A binder to this site on the DUF2690 domain-containing protein from Actinomycetes faced a mixed chemical problem. Across its strands and loops, greasy and aromatic side chains lay among arginines, glutamines and exposed backbone groups. Covering the greasy parts meant also taking water away from polar neighbors, which would then need other hydrogen-bond partners.

Target sequence: MLLAVLVAAGLTATAAPAQAATCSGPACTYQNPESTGCSADAVTVAHVQLPAVQQRLELRWSPRCQSNWARMYLDTDPTWLRAIQPDRGDGLPRVTQLIGRNSTYSWSAMIYSPTRCVYADVQTRIWGWYRTACV

The starting design was a 65-residue helical minibinder: DFVDRFANADLEDPEFQEAFSEAYSDAYRRGVLDELLGDLLPSSDEEKAAQMKKFLEAYRDYLAQ

The two are predicted to dock like this:
């Protein structure tokens, strides 16, 4: 008689990345999250849904690169798309701009941001201006 | 000459991104950011890059006063 034991799924968070990003630390700032490989482990940490039900503004975070950037779903040509750190460490802001796009997304350059919050914003052609929470 | 380095730069150039951000931060510190940015709403990547260059030119001219 075989006892079927259900193994607890997902217990080992061993997502060892197979490929290192091509930047590290502060050197990731102003670089393209896609071409550096930082986007491979990225997650959305804040978002805003636009009135068009499929369009959303996202703030992306890469744990490996310790960096944030803005990504816009289904608007690949916004008037602008930015990541903004209101206080880069000296009370002064840092800003990055649109740096890339594909058929589905557009995205900004990265801000290395391990400790100080960043937000995304977008100026759209139809739906106006939107921003995420600063996280 | 620092603006001349970016005569042919586009949005995808990390050095262009950095130059804009540093000027943005210093213009913010000086209380002139909104004045130098203006209210332009670009419609293409070429127009976005042109507005960033225009901002850098305004910043350079402000510093030369």
């Amino acid at each position: 008689m075989l006892l079927a034991v259900l193994v607890a799924a997902g217990l080992t968070a061993t997502a060892a990345p197979a490929q290192a990003a091509t930047c590290s630390g502060p050197a990731c700032t102003y670089q393209n999250p896609e071409s550096t490989g930082c986007s491979a482990d990225a997650v959305t940490v804040a978002h805003v849904q636009l009135p068009a039900v499929q369009q959303r503004l996202e703030l992306r975070w890469s744990p490996r690169c310790q960096s944030n950037w803005a990504r816009m779903y289904l608007d690949t040509d916004p008037t602008w798309l930015r990541a903004i750190q209101p206080d880069r460490g000296d009370g002064l802001p840092r800003v990055t701009q649109l740096i890339g796009r594909n058929s589905t997304y557009s995205w900004s350059a990265m801000i290395y941001s391990p400790t100080r919050c960043v937000y995304a914003d977008v100026q759209t052609r139809i739906w106006g201006w939107y921003r995420t929470a600063c996280v | 000459d620092f603006v001349d380095r970016f005569a042919n730069a586009d949005l995808e150039d990390p050095e262009f991104q950095e130059a804009f951000s540093e000027a943005y931060s210093d213009a913010y510190r000086r209380g002139v950011l909104d004045e130098l940015l203006g209210d332009l709403l670009p419609s293409s990547d070429e127009e976005k890059a042109a507005q960033m260059k225009k901002f850098l030119e305004a910043y350079r001219d402000y510093l030369a006063q």

All structures and changes in binding described here came from computation, and none was measured. Each round made a replacement in the current lead, the best binder design up to that point, and was judged against it.

## Round 1: S21D

Binder S21, in helix 2, lay against target Y30 and V95, hydrogen bonding to the tyrosine and to the valine's backbone. Aspartate was predicted to impair binding and was not kept. It preserved those interactions and added a salt bridge to target R94, but binder S25 lost its hydrogen bond to target R88. That loss, or the cost of partly burying a carboxylate, may have outweighed the new ion pair.

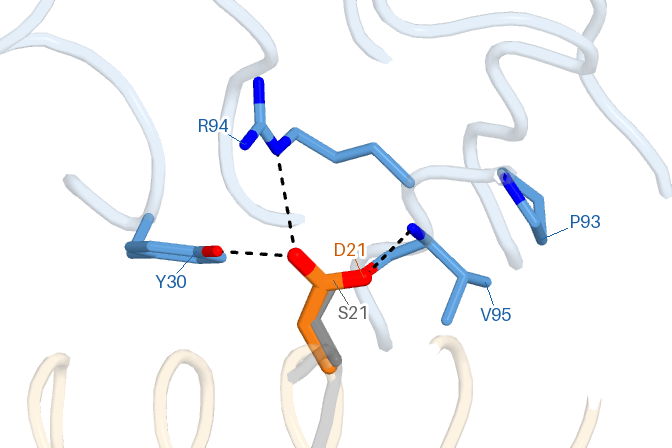
S21D beside target Y30, R94 and V95, with the old side chain in gray, the new one in orange and target residues in blue. Dashes in these pictures mark polar contacts in a single prediction; the discussion ignores those that don't recur across predictions.

## Round 2: E18R

Binder E18, also in helix 2, rested on target Y30. Reversing its charge was predicted to be neutral, so glutamate stayed. Arginine leaned on the same ring, although binder E22 lost its salt bridge to target R88 and binder L41 left target T79. The contact at position 18 probably depended little on charge.

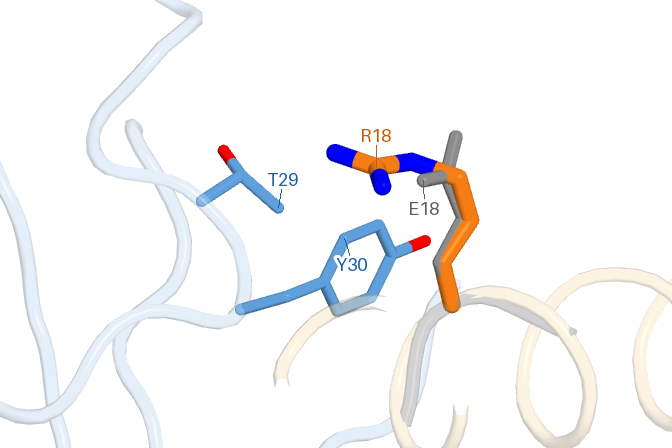
E18R near target T29 and Y30.

## Round 3: D13N

Binder D13 sat in the loop before helix 2, with no lasting target contact. The asparagine variant ranked about level with the current lead and was set aside. It too stayed clear of the target, which likely explains why removing the charge mattered so little.

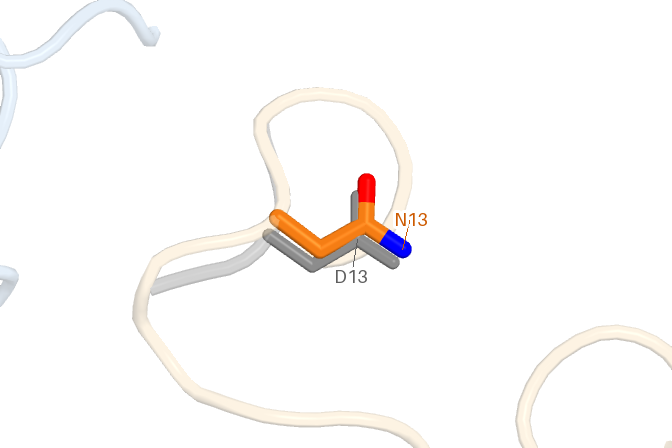
D13N, with no target residue close enough to be drawn.

## Round 4: Q17N

Binder Q17, in helix 2, touched target Y30, Q97 and A109 and hydrogen bonded to the backbone of target Q97 and L98. Shortening it to asparagine was predicted to be beneficial, and this variant became the current lead.

N17 held on to Y30 and Q97, including the Q97 backbone bond, but gave up A109 and the L98 bond. Binder P14 and K48 gained contact with target Q31 and W80, respectively, while binder L11, E12 and L41 loosened from target L98, I99 and T79. The shorter amide may have let the binder settle more comfortably while still satisfying the strand's backbone.

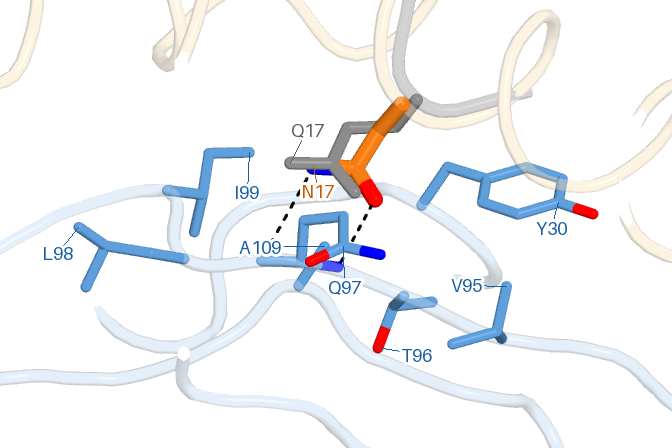
Q17N among target Y30, Q97, L98 and A109.

## Round 5: R29H

Binder R29, further along helix 2, lay on target L92. With histidine there, the design was expected to be a much weaker binder, and it was dropped. H29 still touched L92 and binder N17 gained target T96, but binder K48, Q51 and M52 all came away from target W80. This suggested a shift of the whole binder, though the local contacts did not explain why.

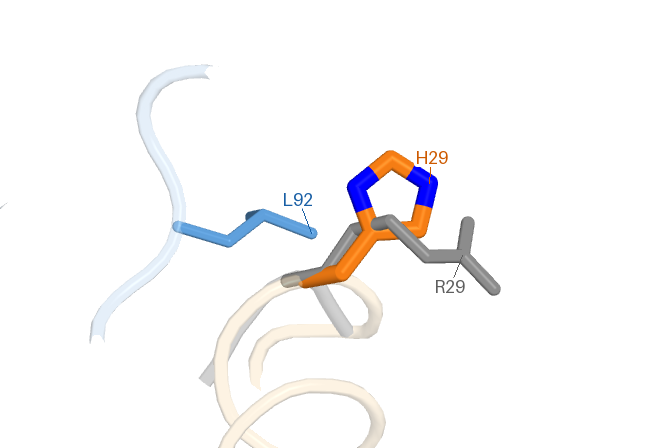
R29H next to target L92.

## Round 6: N17L

Binder N17 contacted target Y30 and Q97 and hydrogen bonded to the latter's backbone. Leucine was computed to be strongly unfavorable, so asparagine remained. No reliable bound arrangement emerged for the variant. Leucine is close to asparagine in size but lacks the amide it shares with glutamine, so this position probably needed a side chain able to hydrogen bond.

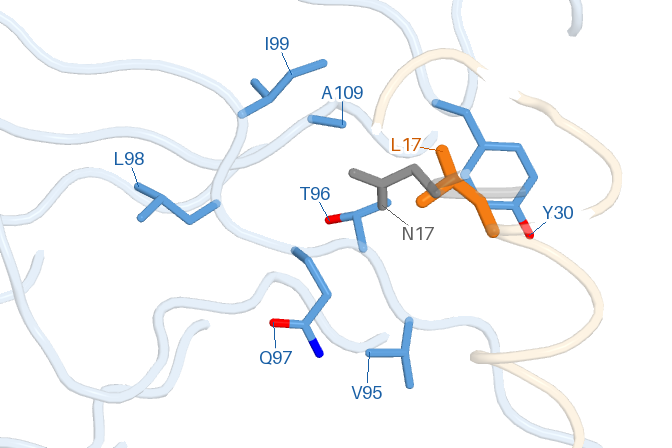
N17L in the vicinity of target Y30, Q97 and L98.

## Round 7: S25M

Binder S25, in helix 2, hydrogen bonded to target R88 and to the backbone of target P93. Methionine ranked far lower and was discarded. The complex could not be modelled with confidence, but a long nonpolar side chain would presumably forfeit the hydroxyl's bonds and crowd the target loop.

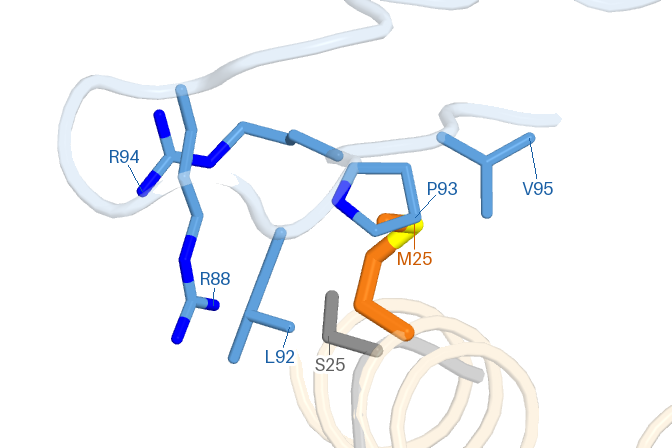
S25M, laid onto the earlier design's pose, near target R88, L92 and P93.

## Round 8: E12K

The binder's loop residue E12 only grazed target I99. Lysine was predicted to impair binding severely, and the current lead stood. K12 made the same faint contact, while binder K48, Q51 and M52 lost target W80. Added positive charge might have been unwelcome near an arginine-rich surface, but no direct contact accounted for so large an effect.

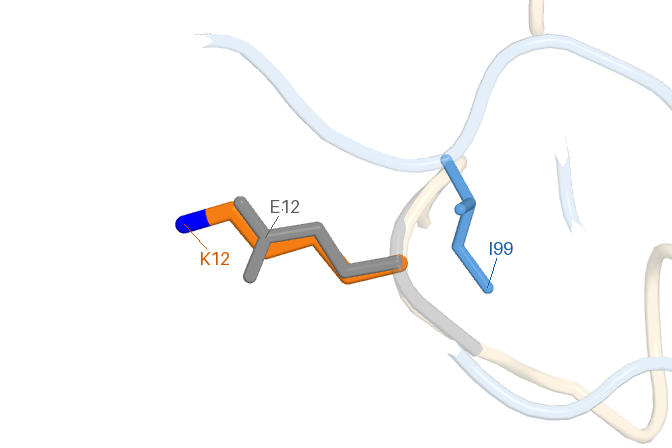
E12K beside target I99.

## Round 9: L11A

Binder L11, in the same loop, brushed target L98 and I99. Trimming it to alanine was predicted to be highly deleterious, and leucine was retained. A11 just reached L98 and binder E12 moved onto I99, but binder Q51 and M52 left target W80. With so little direct contact to lose, the leucine may have mattered mainly by holding the binder in shape.

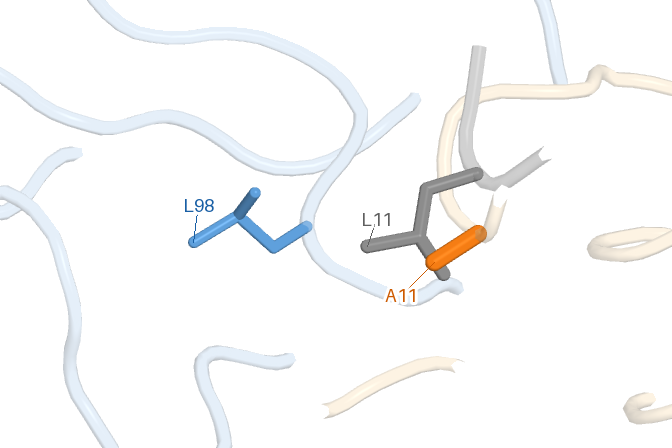
L11A near target L98.

## Round 10: K48Y

Binder K48, in helix 4, lay against target T79, W80 and L98. It formed a salt bridge with target D77 and a hydrogen bond to the backbone of target P78, but also sat near the like charges of target R101 and R125. Tyrosine was predicted to improve binding and joined N17 in the current lead.

Y48 nestled against target W80, Q97 and L98, hydrogen bonding to Q97 and to the backbone of target L81 and L98. Binder L11, N17 and L41 also regained contact with target L98, A109 and Q123, respectively. A ring that covered nonpolar surface, carried a hydroxyl for the polar groups and avoided repelling the arginines apparently repaid the lost salt bridge.

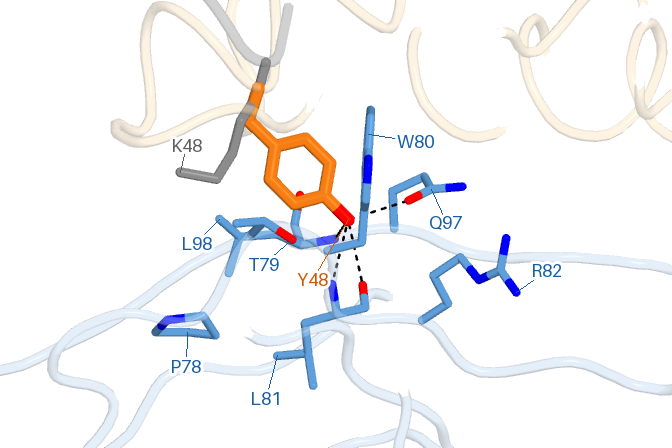
K48Y among target W80, L81, Q97 and L98.

## Round 11: L41I

Binder L41, in the loop before helix 4, touched target Q123. Its isomer isoleucine left predicted binding essentially unchanged and was not adopted. I41 kept Q123 and also reached target R125, suggesting that this spot accepted either branching pattern.

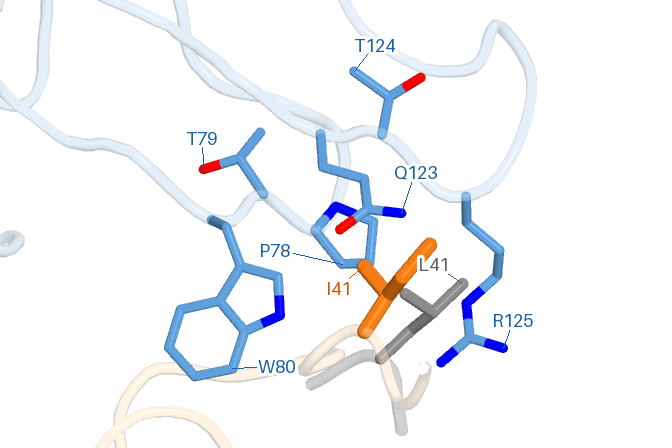
L41I near target Q123 and R125.

## Round 12: Y28F

Binder Y28, in helix 2, covered target L92 and P93. Removing its hydroxyl was computed to be neutral, and tyrosine stayed. Phenylalanine covered the same residues, as might be expected when the hydroxyl had no hydrogen-bond partner on the target.

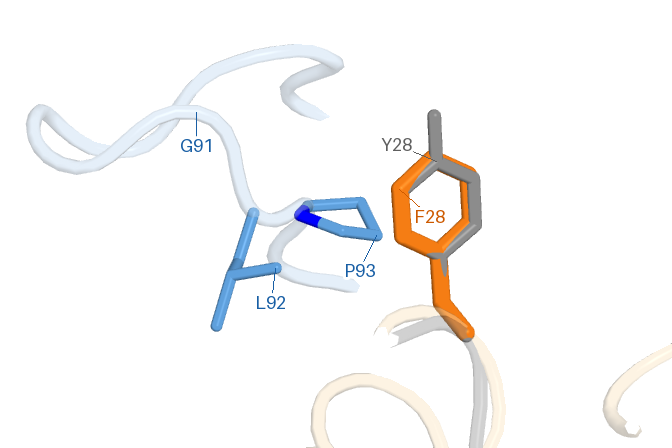
Y28F against target L92 and P93.

## Round 13: Q51G

Binder Q51, in helix 4, rested against target W80. The glycine variant ranked about the same and was not carried forward. With the side chain gone, only a trace of the contact remained, so Q51 probably contributed little in this design, where Y48 also covered the tryptophan.

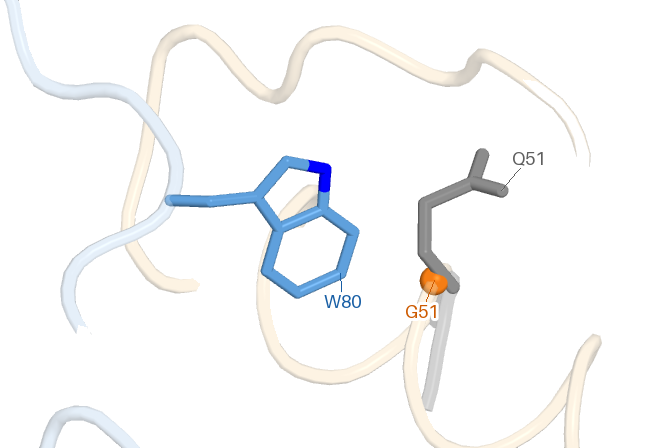
Q51G beside target W80.

## Round 14: F20R

Binder F20, in helix 2, lay across target V95 and Q97. Arginine was expected to make a far weaker binder and was rejected. The prediction gave no dependable placement on the target. Most plausibly, a charged, flexible side chain could not stand in for a ring shielding the valine.

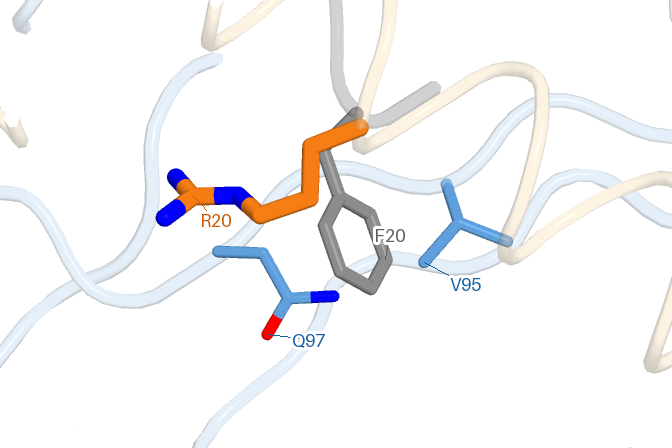
F20R near target V95 and Q97.

## Round 15: M52Y

Binder M52, in helix 4, touched target Q97. Tyrosine was computed to be unfavorable, leaving methionine in place. Y52 kept that contact and hydrogen bonded to the backbone of target L98, while binder L37 reached target W80 and binder Y48 bonded to the backbone of target T79. However, binder N17 lost target Q97 and A109, including its backbone bond. The bulkier ring may have displaced an interaction worth more than those it created.

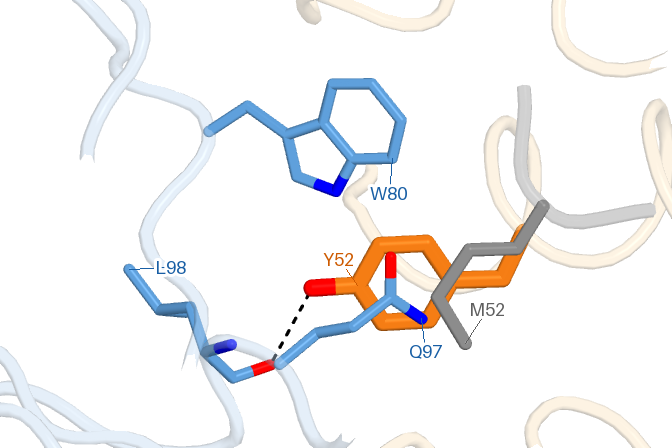
M52Y near target W80, Q97 and L98.

## Round 16: L11A

Alanine was tried again at binder L11, which now sat more firmly on target L98. It was predicted to be deleterious, though less so than in round 9, and was not kept. A11 merely skimmed target L98 and I99, binder N17 lost target A109, and binder D45 gained packing against target R101. Both results fitted the idea that leucine's bulk supported this part of the binder.

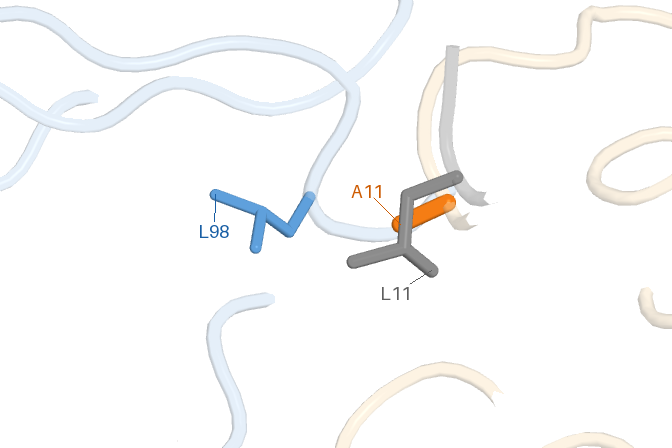
L11A beside target L98 in the Y48-containing design.

## Round 17: Y28Q

Binder Y28 still lay over target L92 and P93. Glutamine was predicted to neither improve nor impair binding, so the current lead was unchanged. Q28 kept P93 but lost L92. Together with the phenylalanine result, this suggested that neither the hydroxyl nor the ring was essential here.

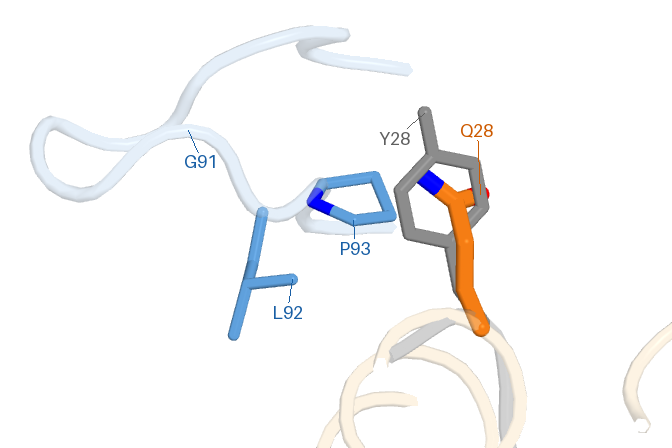
Y28Q near target L92 and P93.

## The resulting design

The best design overall carried Q17N+K48Y. It ranked far higher than the start, and its interface was predicted with confidence.

Final sequence: DFVDRFANADLEDPEFNEAFSEAYSDAYRRGVLDELLGDLLPSSDEEYAAQMKKFLEAYRDYLAQ

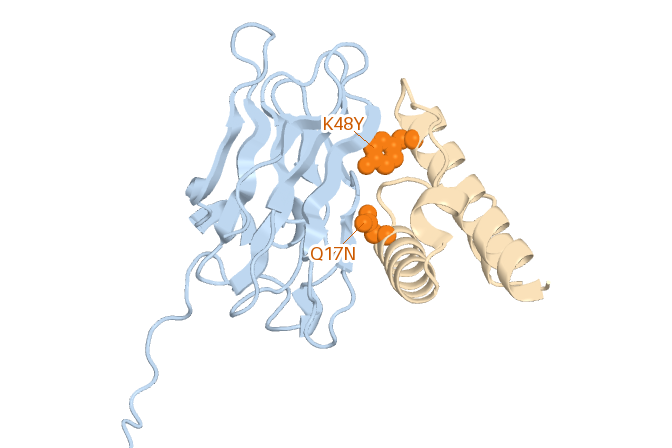
The whole final complex, with the target in pale blue, the binder in pale orange and the side chains that differ from the start as orange spheres.

## What the predictions favored

The predictions favored a binder that covered the target strand from V95 to L98 while satisfying its backbone. In binder helix 2, this meant an amide at 17, preferably asparagine, a nonpolar ring at 20 over target V95, and small hydroxyl side chains at 21 and 25 for target Y30, R88 and nearby backbone. In helix 4, it meant tyrosine at 48 against target W80, Q97 and L98, with methionine at 52. Binder E22 and D45 paired with target R88 and R101, though neither was varied.

Binder L11, E12 and R29 were best left alone despite their modest contacts, whereas positions 13, 18, 28, 41 and 51 tolerated the replacements tried. The predictions argued against charge at 20 or 21, nonpolar side chains in place of the hydrogen-bonding ones at 17 or 25, and a bulky ring at 52 that gained new contacts at the expense of N17's hold on the target backbone.